The target is a STAS/SEC14 domain-containing protein from Acetobacteraceae.

Target sequence: MSLLLVSHDQDTPGAQLLEDAVWQLAESHLTLPGSLIVESAVSAHYLLEHLRGALRRAGREGTLLITPIASAEWAGLSAEAEAWIRSRIA

Starting nanobody (VHH) sequence, with both chains numbered sequentially: QVQLQESGGGLVQPGGSLRLSCAASGFILSDYPMSWVRQAPGEGREWVSFISSGGDRIYYADSVKGRFTIARDNVKNTLYLLMDSLKSDDTAVYYCAKYNQGGFLSWVDYWGQGTQVTVSS

Computed backbone of the complex, before any changes:
């Protein structure tokens, strides 16, 4: 498993569509404004194509950027989100 | 204690129909997103269908779209998968999965024990 950051430009319904699509592949995920951090067994490329397909089937277009993350710095996360990231990031 | 108990599987001929049930206890089923997932012998798990906690968002894998229907009975606290036009490729153990959300986190919380579906002539 690895953490993948998904950055997108969707409005609220589009963001929900992406989150629903992530449920289909991921063990867990963290939702942030304009992004998702996904605990994924699939590659960034596979996840990208999956999310693009979800948008396309809903008649949506937009920007998606997916990158693995090996380290991160944060502020303003809940204790639960912090613990979640800390236990999964290398 | 959370439990998910699948039932309704069996042996059926191609073109036949089955209704799978996933009886939930220890939680209110409509409060959580749910999925059906299947696993054929020697294969990885394949997601089949998803229903949101409110029931307003429903999705199907392309391989089952138009043949399978996910449904929920909140009075009986039970999730269903109505399977029509069954094909040999549908042979698998079918599991229901309960998701959970807390704050901004989302995760797969529990799996059922599975029910076997076998499609053969």
């Amino acid at each position: 498993m690895s953490l993948l950051l998904v950055s997108h430009d969707q409005d609220t319904p589009g963001a929900q569509l992406l989150e629903d699509a992530v449920w289909q592949l991921a063990e867990s995920h963290l939702t942030l404004p304009g992004s998702l951090i996904v605990e994924s067994a699939v590659s960034a490329h596979y996840l990208l194509e999956h999310l693009r397909g979800a948008l396309r089937r809903a008649g949506r277009e937009g920007t998606l950027l997916i990158t693995p993350i090996a380290s991160a710095e944060w502020a303003g996360l809940s204790a639960e989100a912090e613990a979640w990231i800390r236990s999964r990031i290398a | 204690q959370v439990q998910l108990q699948e039932s309704g599987g069996g042996l059926v001929q191609p073109g036949g129909s089955l209704r799978l049930s996933c009886a939930a206890s220890g939680f209110i089923l409509s409060d959580y997103p749910m999925s059906w997932v299947r696993q054929a012998p020697g294969e990885g798990r394949e997601w089949v269908s998803f229903i949101s906690s409110g029931g307003d968002r429903i999705y199907y894998a392309d391989s089952v779209k138009g043949r399978f229907t996910i449904a929920r009975d909140n009075v009986k606290n039970t999730l269903y998968l109505l399977m029509d036009s069954l094909k040999s490729d549908d042979t698998a153990v079918y599991y229901c999965a309960k998701y959970n959300q807390g704050g901004f986190l989302s995760w797969v919380d529990y799996w059922g024990q599975g029910t076997q579906v076998t499609v053969s002539s």

All structures and binding outcomes here are computed predictions, and none has been measured at the bench.

## Step 1: Position 108

The starting design serves as the template, and the edit is Val108→Asn in the binder's CDR3. Val108 forms a backbone-to-backbone hydrogen bond with target Glu27.

The variant ranks worse and is dropped. Asn108 keeps the same bond, so the contacts do not explain the loss. Valine's greater preference for an extended backbone may matter beside this target strand.

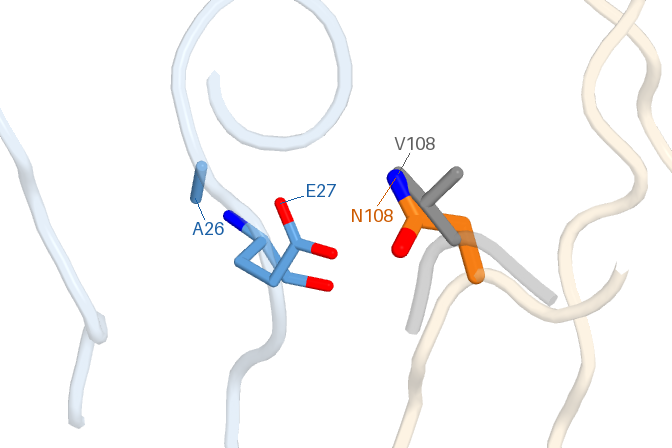
Val108→Asn near target Ala26 and Glu27, with the old side chain in gray, the new one in orange and target residues in blue. Each close-up shows one of several predicted models, with close polar atoms joined by dashes; some don't hold up in repeat predictions, and the text doesn't count them.

## Step 2: Position 59

Tyr59→Ile changes a CDR2 residue that lies against target Leu17 and Asp20 and hydrogen-bonds to the latter.

This edit is predicted to destabilize the complex severely, and the template keeps Tyr59. No reliable binding pose emerges. Isoleucine is shorter than tyrosine and has no hydroxyl, so it probably gives up both reach and the bond to Asp20.

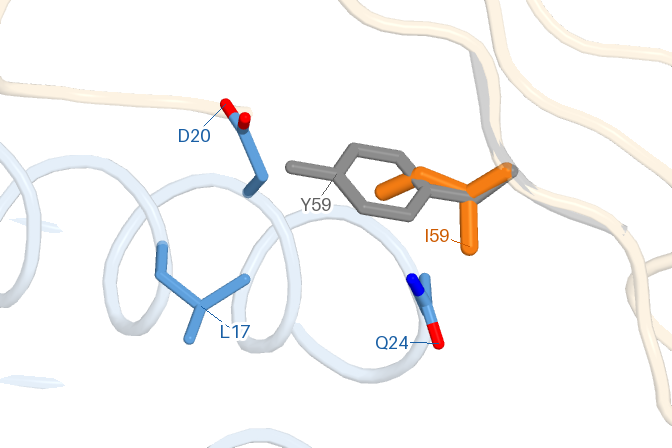
Tyr59→Ile laid onto the template's pose, with target Leu17, Asp20 and Gln24.

## Step 3: Position 99

In CDR3, Tyr99→Asn replaces a ring that rests against Trp23, on a target helix.

The design ranks far lower and is set aside. Its placement on the target is uncertain. A small polar amide is likely a poor substitute for an aromatic surface against the broad indole of Trp23.

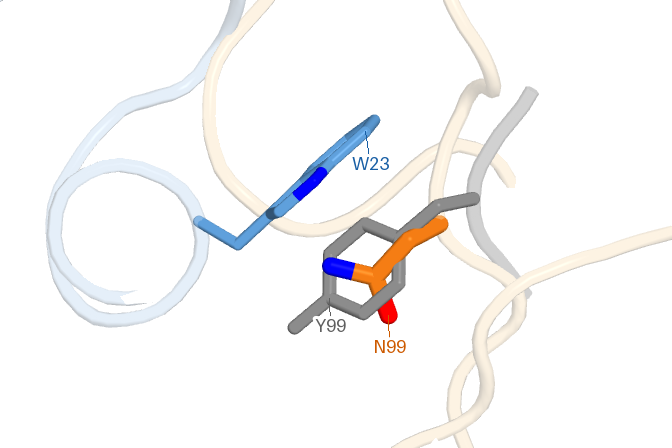
Tyr99→Asn overlaid on the template's pose beside target Trp23.

## Step 4: Position 106

The edit is Ser106→Tyr in CDR3. The serine hydrogen-bonds to target Glu19 and His29, nestles against Trp23 and His29, and also pairs its backbone with that of His29.

Tyrosine ranks far worse, so Ser106 stays. The prediction settles on no dependable pose. The space between the target's helix and strand is probably too tight for a large ring.

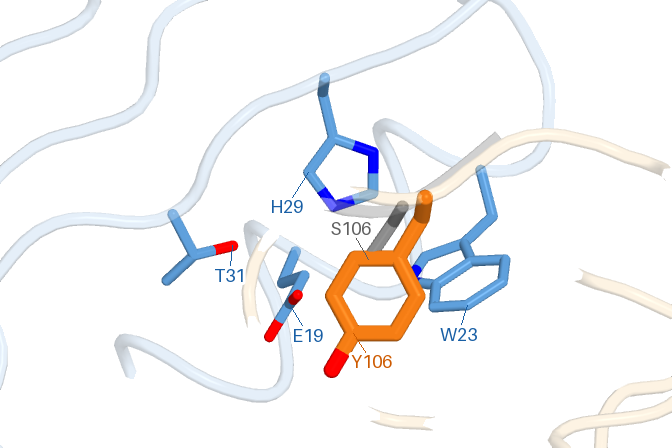
Ser106→Tyr among target Glu19, Trp23, His29 and Thr31.

## Step 5: Position 59

Tyr59→Asp puts a short acid in place of the CDR2 ring that touches target Leu17 and hydrogen-bonds to Asp20.

A large destabilization of the complex is predicted, and the template is unchanged. The pose is too uncertain to assign contacts. Repulsion from Asp20 may contribute, but uncharged isoleucine also fares badly, which suggests that losing the tyrosine is the shared problem.

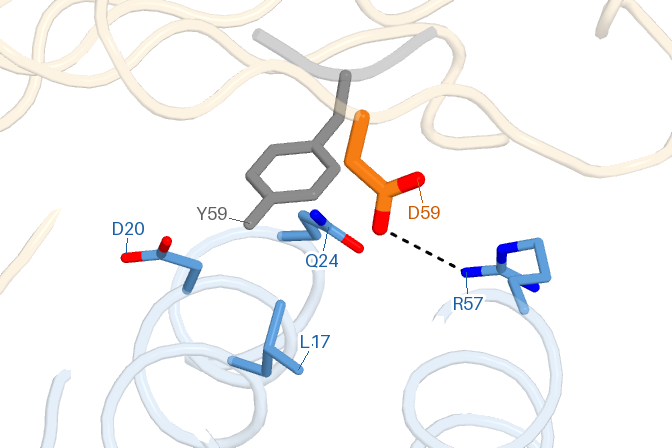
Tyr59→Asp with target residues including Leu17, Asp20 and Gln24.

## Step 6: Position 105

Leu105→Thr alters the CDR3 side chain that sits among target Leu30, on the strand, and Glu80, Ala81 and Trp84, on a helix.

The variant ranks much lower than the template and is discarded. It has no trustworthy pose. Threonine, shorter and more polar, presumably cannot cover this largely hydrophobic patch as leucine does.

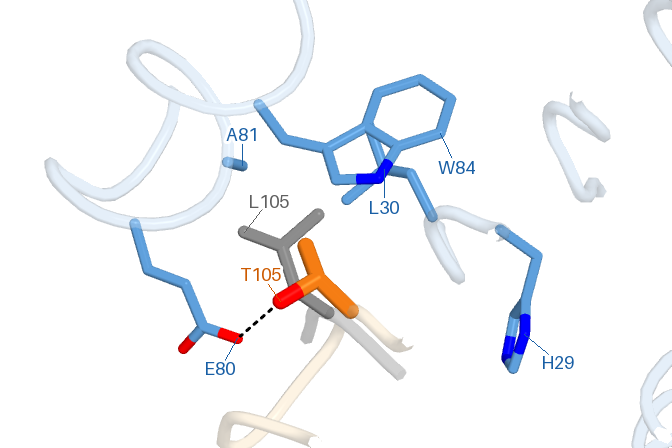
Leu105→Thr with target His29, Leu30, Glu80, Ala81 and Trp84.

## Step 7: Positions 104 to 107

Phe104→Leu/Leu105→Tyr/Ser106→Lys/Trp107→Ser rewrites the CDR3 stretch along the target strand. Binder Phe104 and Ser106 make backbone bonds with target Thr31 and His29, respectively. Binder Leu105 occupies the patch around target Leu30 and Trp84, and binder Trp107 leans on target Ser28.

Together the edits rank far worse, and none is kept. The binder can no longer be placed with confidence. A long lysine in the tight space at 106 is a plausible cause, but the four effects cannot be separated.

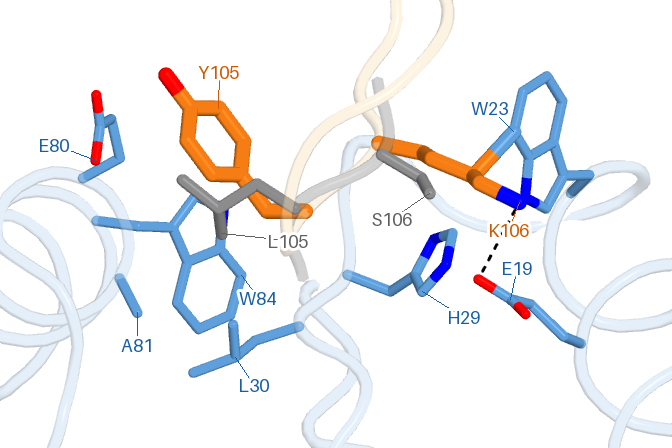
Ser106→Lys and Leu105→Tyr with target Glu19, Trp23, His29, Leu30, Glu80, Ala81 and Trp84.

## Step 8: Position 99

Tyr99→Trp enlarges the CDR3 aromatic residue that meets target Trp23.

The larger ring is predicted to destabilize the complex greatly, so Tyr99 remains. No convincing pose is found. With asparagine also ranking far lower, the site seems to depend on tyrosine's particular size and shape as well as its aromatic character.

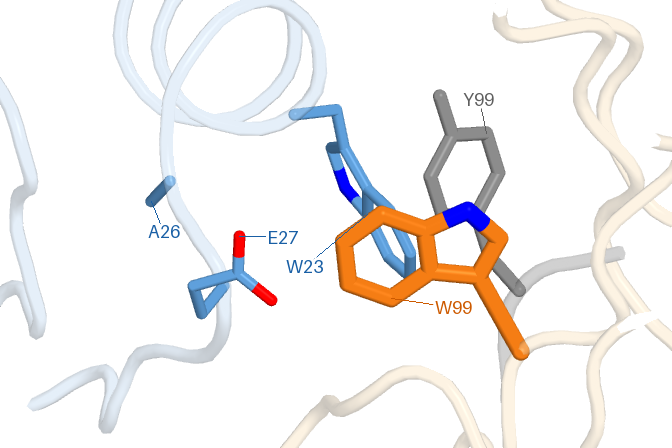
Tyr99→Trp beside target Trp23, Ala26 and Glu27.

## Step 9: Position 57

In CDR2, Arg57→Asn replaces a residue that touches target Gln16 and forms a salt bridge with Asp20.

This design ranks far lower and is not carried forward. Its binding geometry is unresolved. Asparagine is short and neutral, so the likely cost is the loss of a positive partner for Asp20.

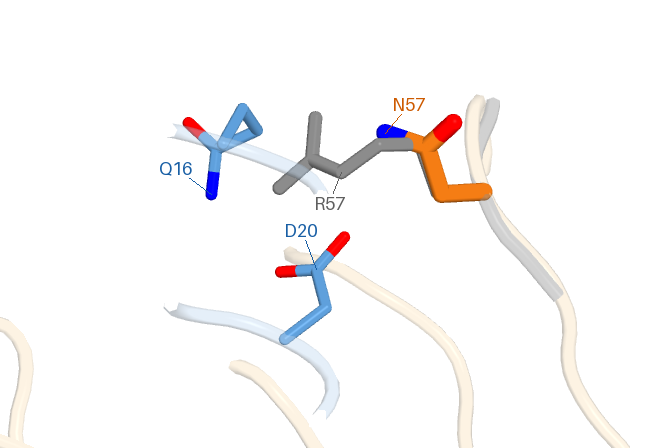
Arg57→Asn superimposed on the template's pose, with target Gln16 and Asp20.

## Step 10: Position 106

Ser106→Thr adds a methyl group to the CDR3 serine lodged among target Glu19, Trp23 and His29.

Threonine ranks worse, though the drop is smaller than with tyrosine, and the template stands. Again there is no reliable pose. Because the hydroxyl is retained, the result suggests that even a little branching crowds this position.

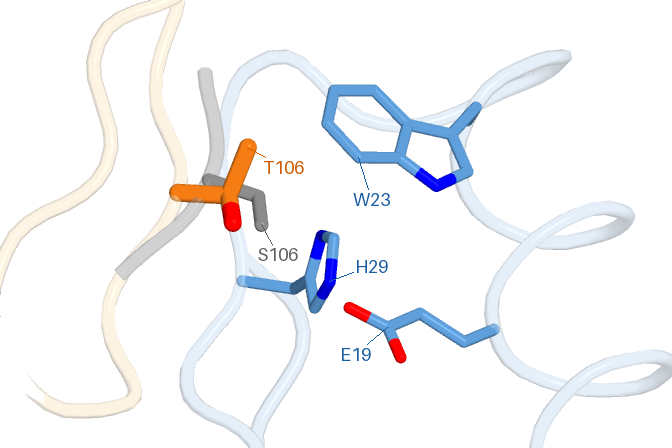
Ser106→Thr with target Glu19, Trp23 and His29.

## Step 11: Positions 57, 59, 101 and 107

Arg57→Tyr/Tyr59→Leu/Gln101→Val/Trp107→Ile spans CDR2 and CDR3. Binder Arg57 and Tyr59 both engage target Asp20. Binder Gln101 hydrogen-bonds to target Glu19 and touches Trp23, while binder Trp107 contacts target Ser28.

The combination ranks much worse and is dropped, with no pose firm enough to read. It removes both CDR2 groups that make polar bonds to Asp20. That fits the earlier losses at 57 and 59, but says little about the edits at 101 and 107.

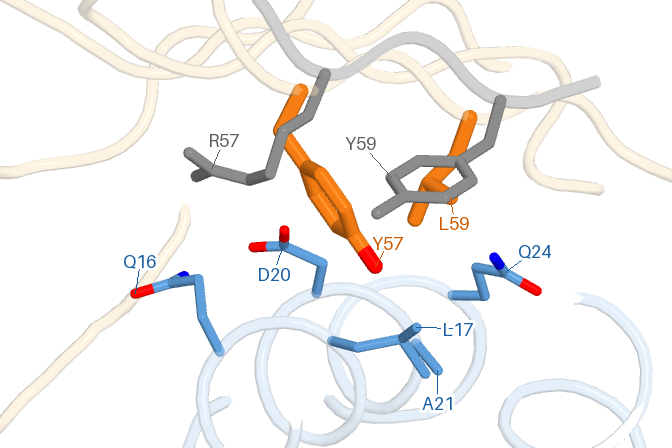
Tyr59→Leu and Arg57→Tyr with target Gln16, Leu17, Asp20, Ala21 and Gln24.

## Step 12: Position 104

Phe104→Ile changes a CDR3 residue whose only steady contact is a backbone hydrogen bond with target Thr31.

The variant ranks better and becomes the template. Ile104 preserves that bond and adds packing against target Leu30 and Ala81. Its compact, branched side chain probably fits this nonpolar surface better than the ring, and may also favor the extended backbone needed for strand pairing.

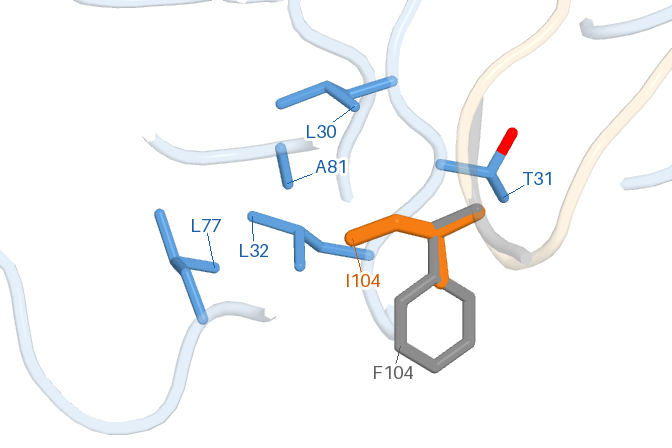
Phe104→Ile with target Leu30, Thr31, Leu32, Leu77 and Ala81.

## Step 13: Position 102

Gly102→Val adds a side chain at a CDR3 position that has no consistent contact with the target.

The edit is predicted to stabilize the complex and joins Ile104 in the template. Val102 rests against target Glu80, and binder Ile104 now also packs against target Thr31. The benefit may come from the added contact surface, from a less flexible loop, or from both.

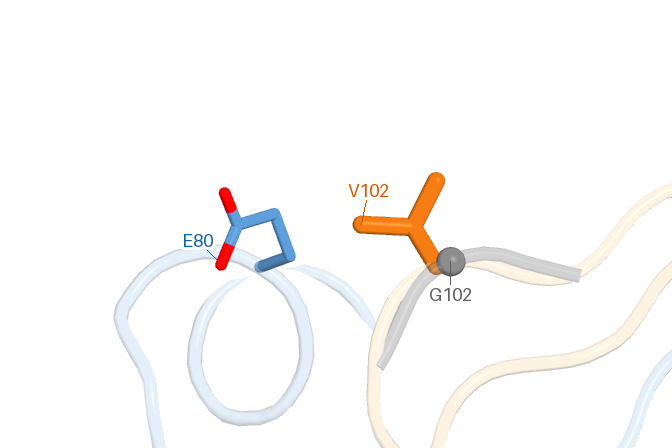
Gly102→Val beside target Glu80.

## Step 14: Positions 57, 101, 104 and 106

The edits are Arg57→Lys/Gln101→Val/Ile104→His/Ser106→Ala. In the current template, binder Arg57 touches target Gln16 and forms a salt bridge with Asp20, and binder Gln101 hydrogen-bonds to target Glu19. Binder Ile104 contacts target Leu30, Thr31 and Ala81, while binder Ser106 sits against target Trp23 and His29.

This set ranks higher, and all four edits enter the template. Lys57 keeps the salt bridge but leaves Gln16, and Val101 trades the Glu19 bond for contact with Trp23. His104 retains its packing and backbone bond with Thr31 while giving up Leu30 and Ala81. Ala106 still touches Trp23 and pairs with the His29 backbone.

Elsewhere, binder Pro33 gains contact with target Trp23, and framework Trp47 with target Met1 and Leu25. Binder Phe50 loses target Asp20, binder Tyr59 loses target Leu17, and binder Tyr99 loses a hydrogen bond to the Trp23 backbone.

A more nonpolar surround for Trp23 may explain the gain, although no single edit can be credited. The set also keeps a positive charge at 57 and a small residue at 106, consistent with the earlier steps.

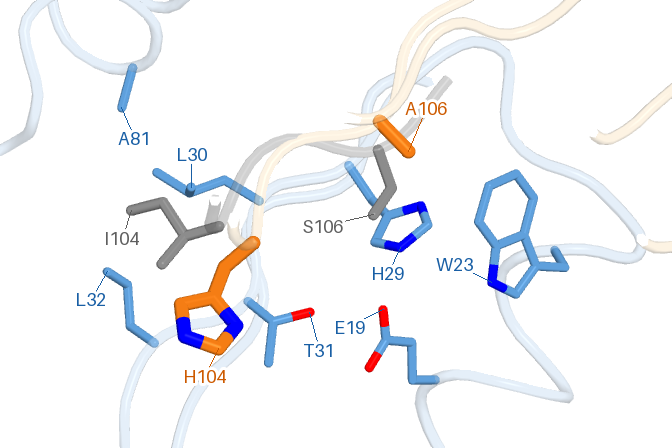
Ile104→His and Ser106→Ala with target Glu19, Trp23, His29, Leu30, Thr31, Leu32 and Ala81.

## Step 15: Position 99

Tyr99→Trp is now made on the updated template, where the tyrosine lies against target Trp23 and hydrogen-bonds to the backbone of Ala26.

It ranks far lower, and tyrosine is retained. Trp99 touches target Trp23 and Glu27 but lacks the Ala26 bond. Binder Ala106 gains packing with target His29, while binder Val108 loses both its backbone bond and its packing with target Glu27, and binder Trp47 loses target Met1. The bulkier ring appears to disrupt one end of the strand pairing.

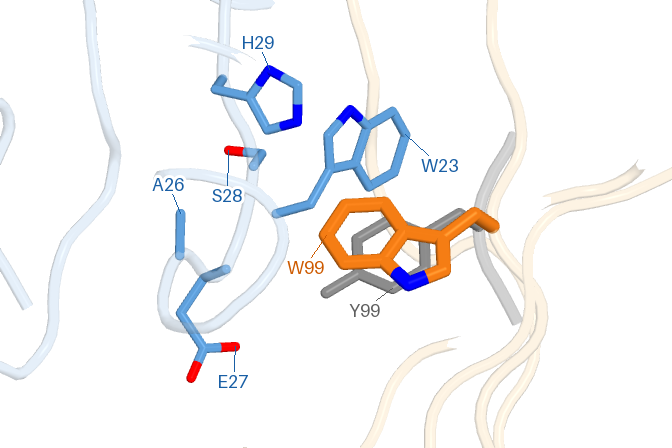
Tyr99→Trp with target Trp23, Ala26, Glu27, Ser28 and His29.

## Step 16: Position 102

Val102→Arg introduces a positive charge where the CDR3 valine touches target Glu80.

The two designs rank about level, so the template keeps Val102. Arg102 maintains the contact and adds a salt bridge with Glu80. The cost of desolvating and ordering a long, charged side chain may offset that attraction.

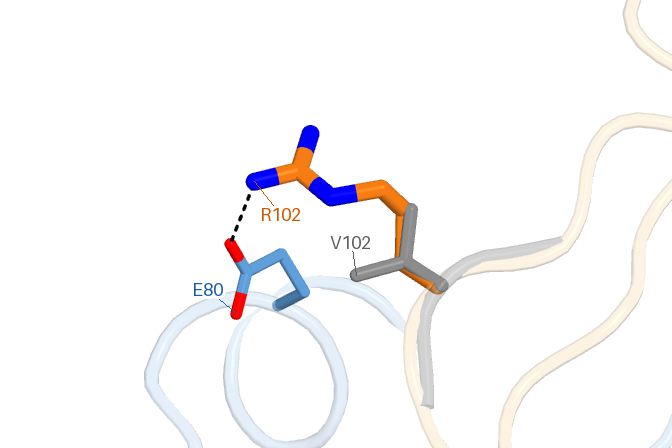
Val102→Arg next to target Glu80.

## The resulting design

The design from step 14 is the best overall and ranks far higher than the start, with a confidently predicted interface. It carries Arg57→Lys/Gln101→Val/Gly102→Val/Phe104→His/Ser106→Ala.

Final sequence: QVQLQESGGGLVQPGGSLRLSCAASGFILSDYPMSWVRQAPGEGREWVSFISSGGDKIYYADSVKGRFTIARDNVKNTLYLLMDSLKSDDTAVYYCAKYNVVGHLAWVDYWGQGTQVTVSS

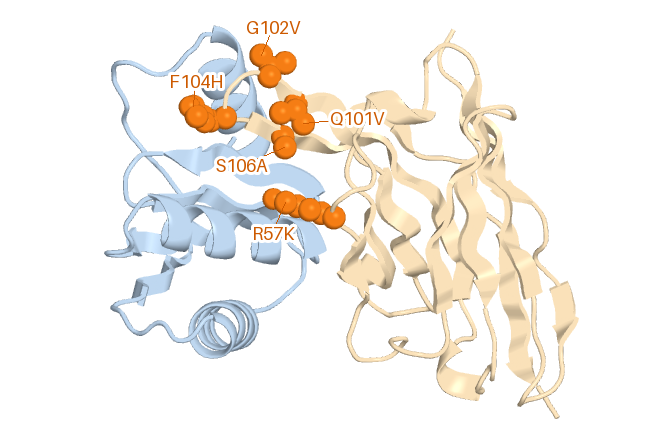
The whole final complex, with the target in pale blue, the binder in pale orange and side chains that differ from the start as orange spheres.

## What the target wants from a binder

The predictions favor a CDR3 that pairs with the target's strand, joining the backbones of binder positions 104, 106 and 108 to target Thr31, His29 and Glu27. Position 106 suits a very small residue, serine or alanine, and valine outranks asparagine at 108. Position 104 is more permissive: isoleucine outranks phenylalanine, and histidine is accommodated alongside other edits.

Nonpolar packing flanks this pairing. Binder Leu105 covers target Leu30 and Trp84, while binder Pro33, Phe50, Tyr99, Val101 and Ala106 surround target Trp23. Framework Trp47 adds contact along target Gln24 to Glu27. Facing target Asp20, the predictions favor arginine or lysine at binder position 57 and tyrosine at 59. Facing target Glu80, valine at 102 outranks glycine, and a salt bridge brings no clear further gain.

The predictions argue against added bulk at 106, a short polar residue at 105, loss of the positive charge at 57, and the tested replacements for tyrosine at 59 and 99.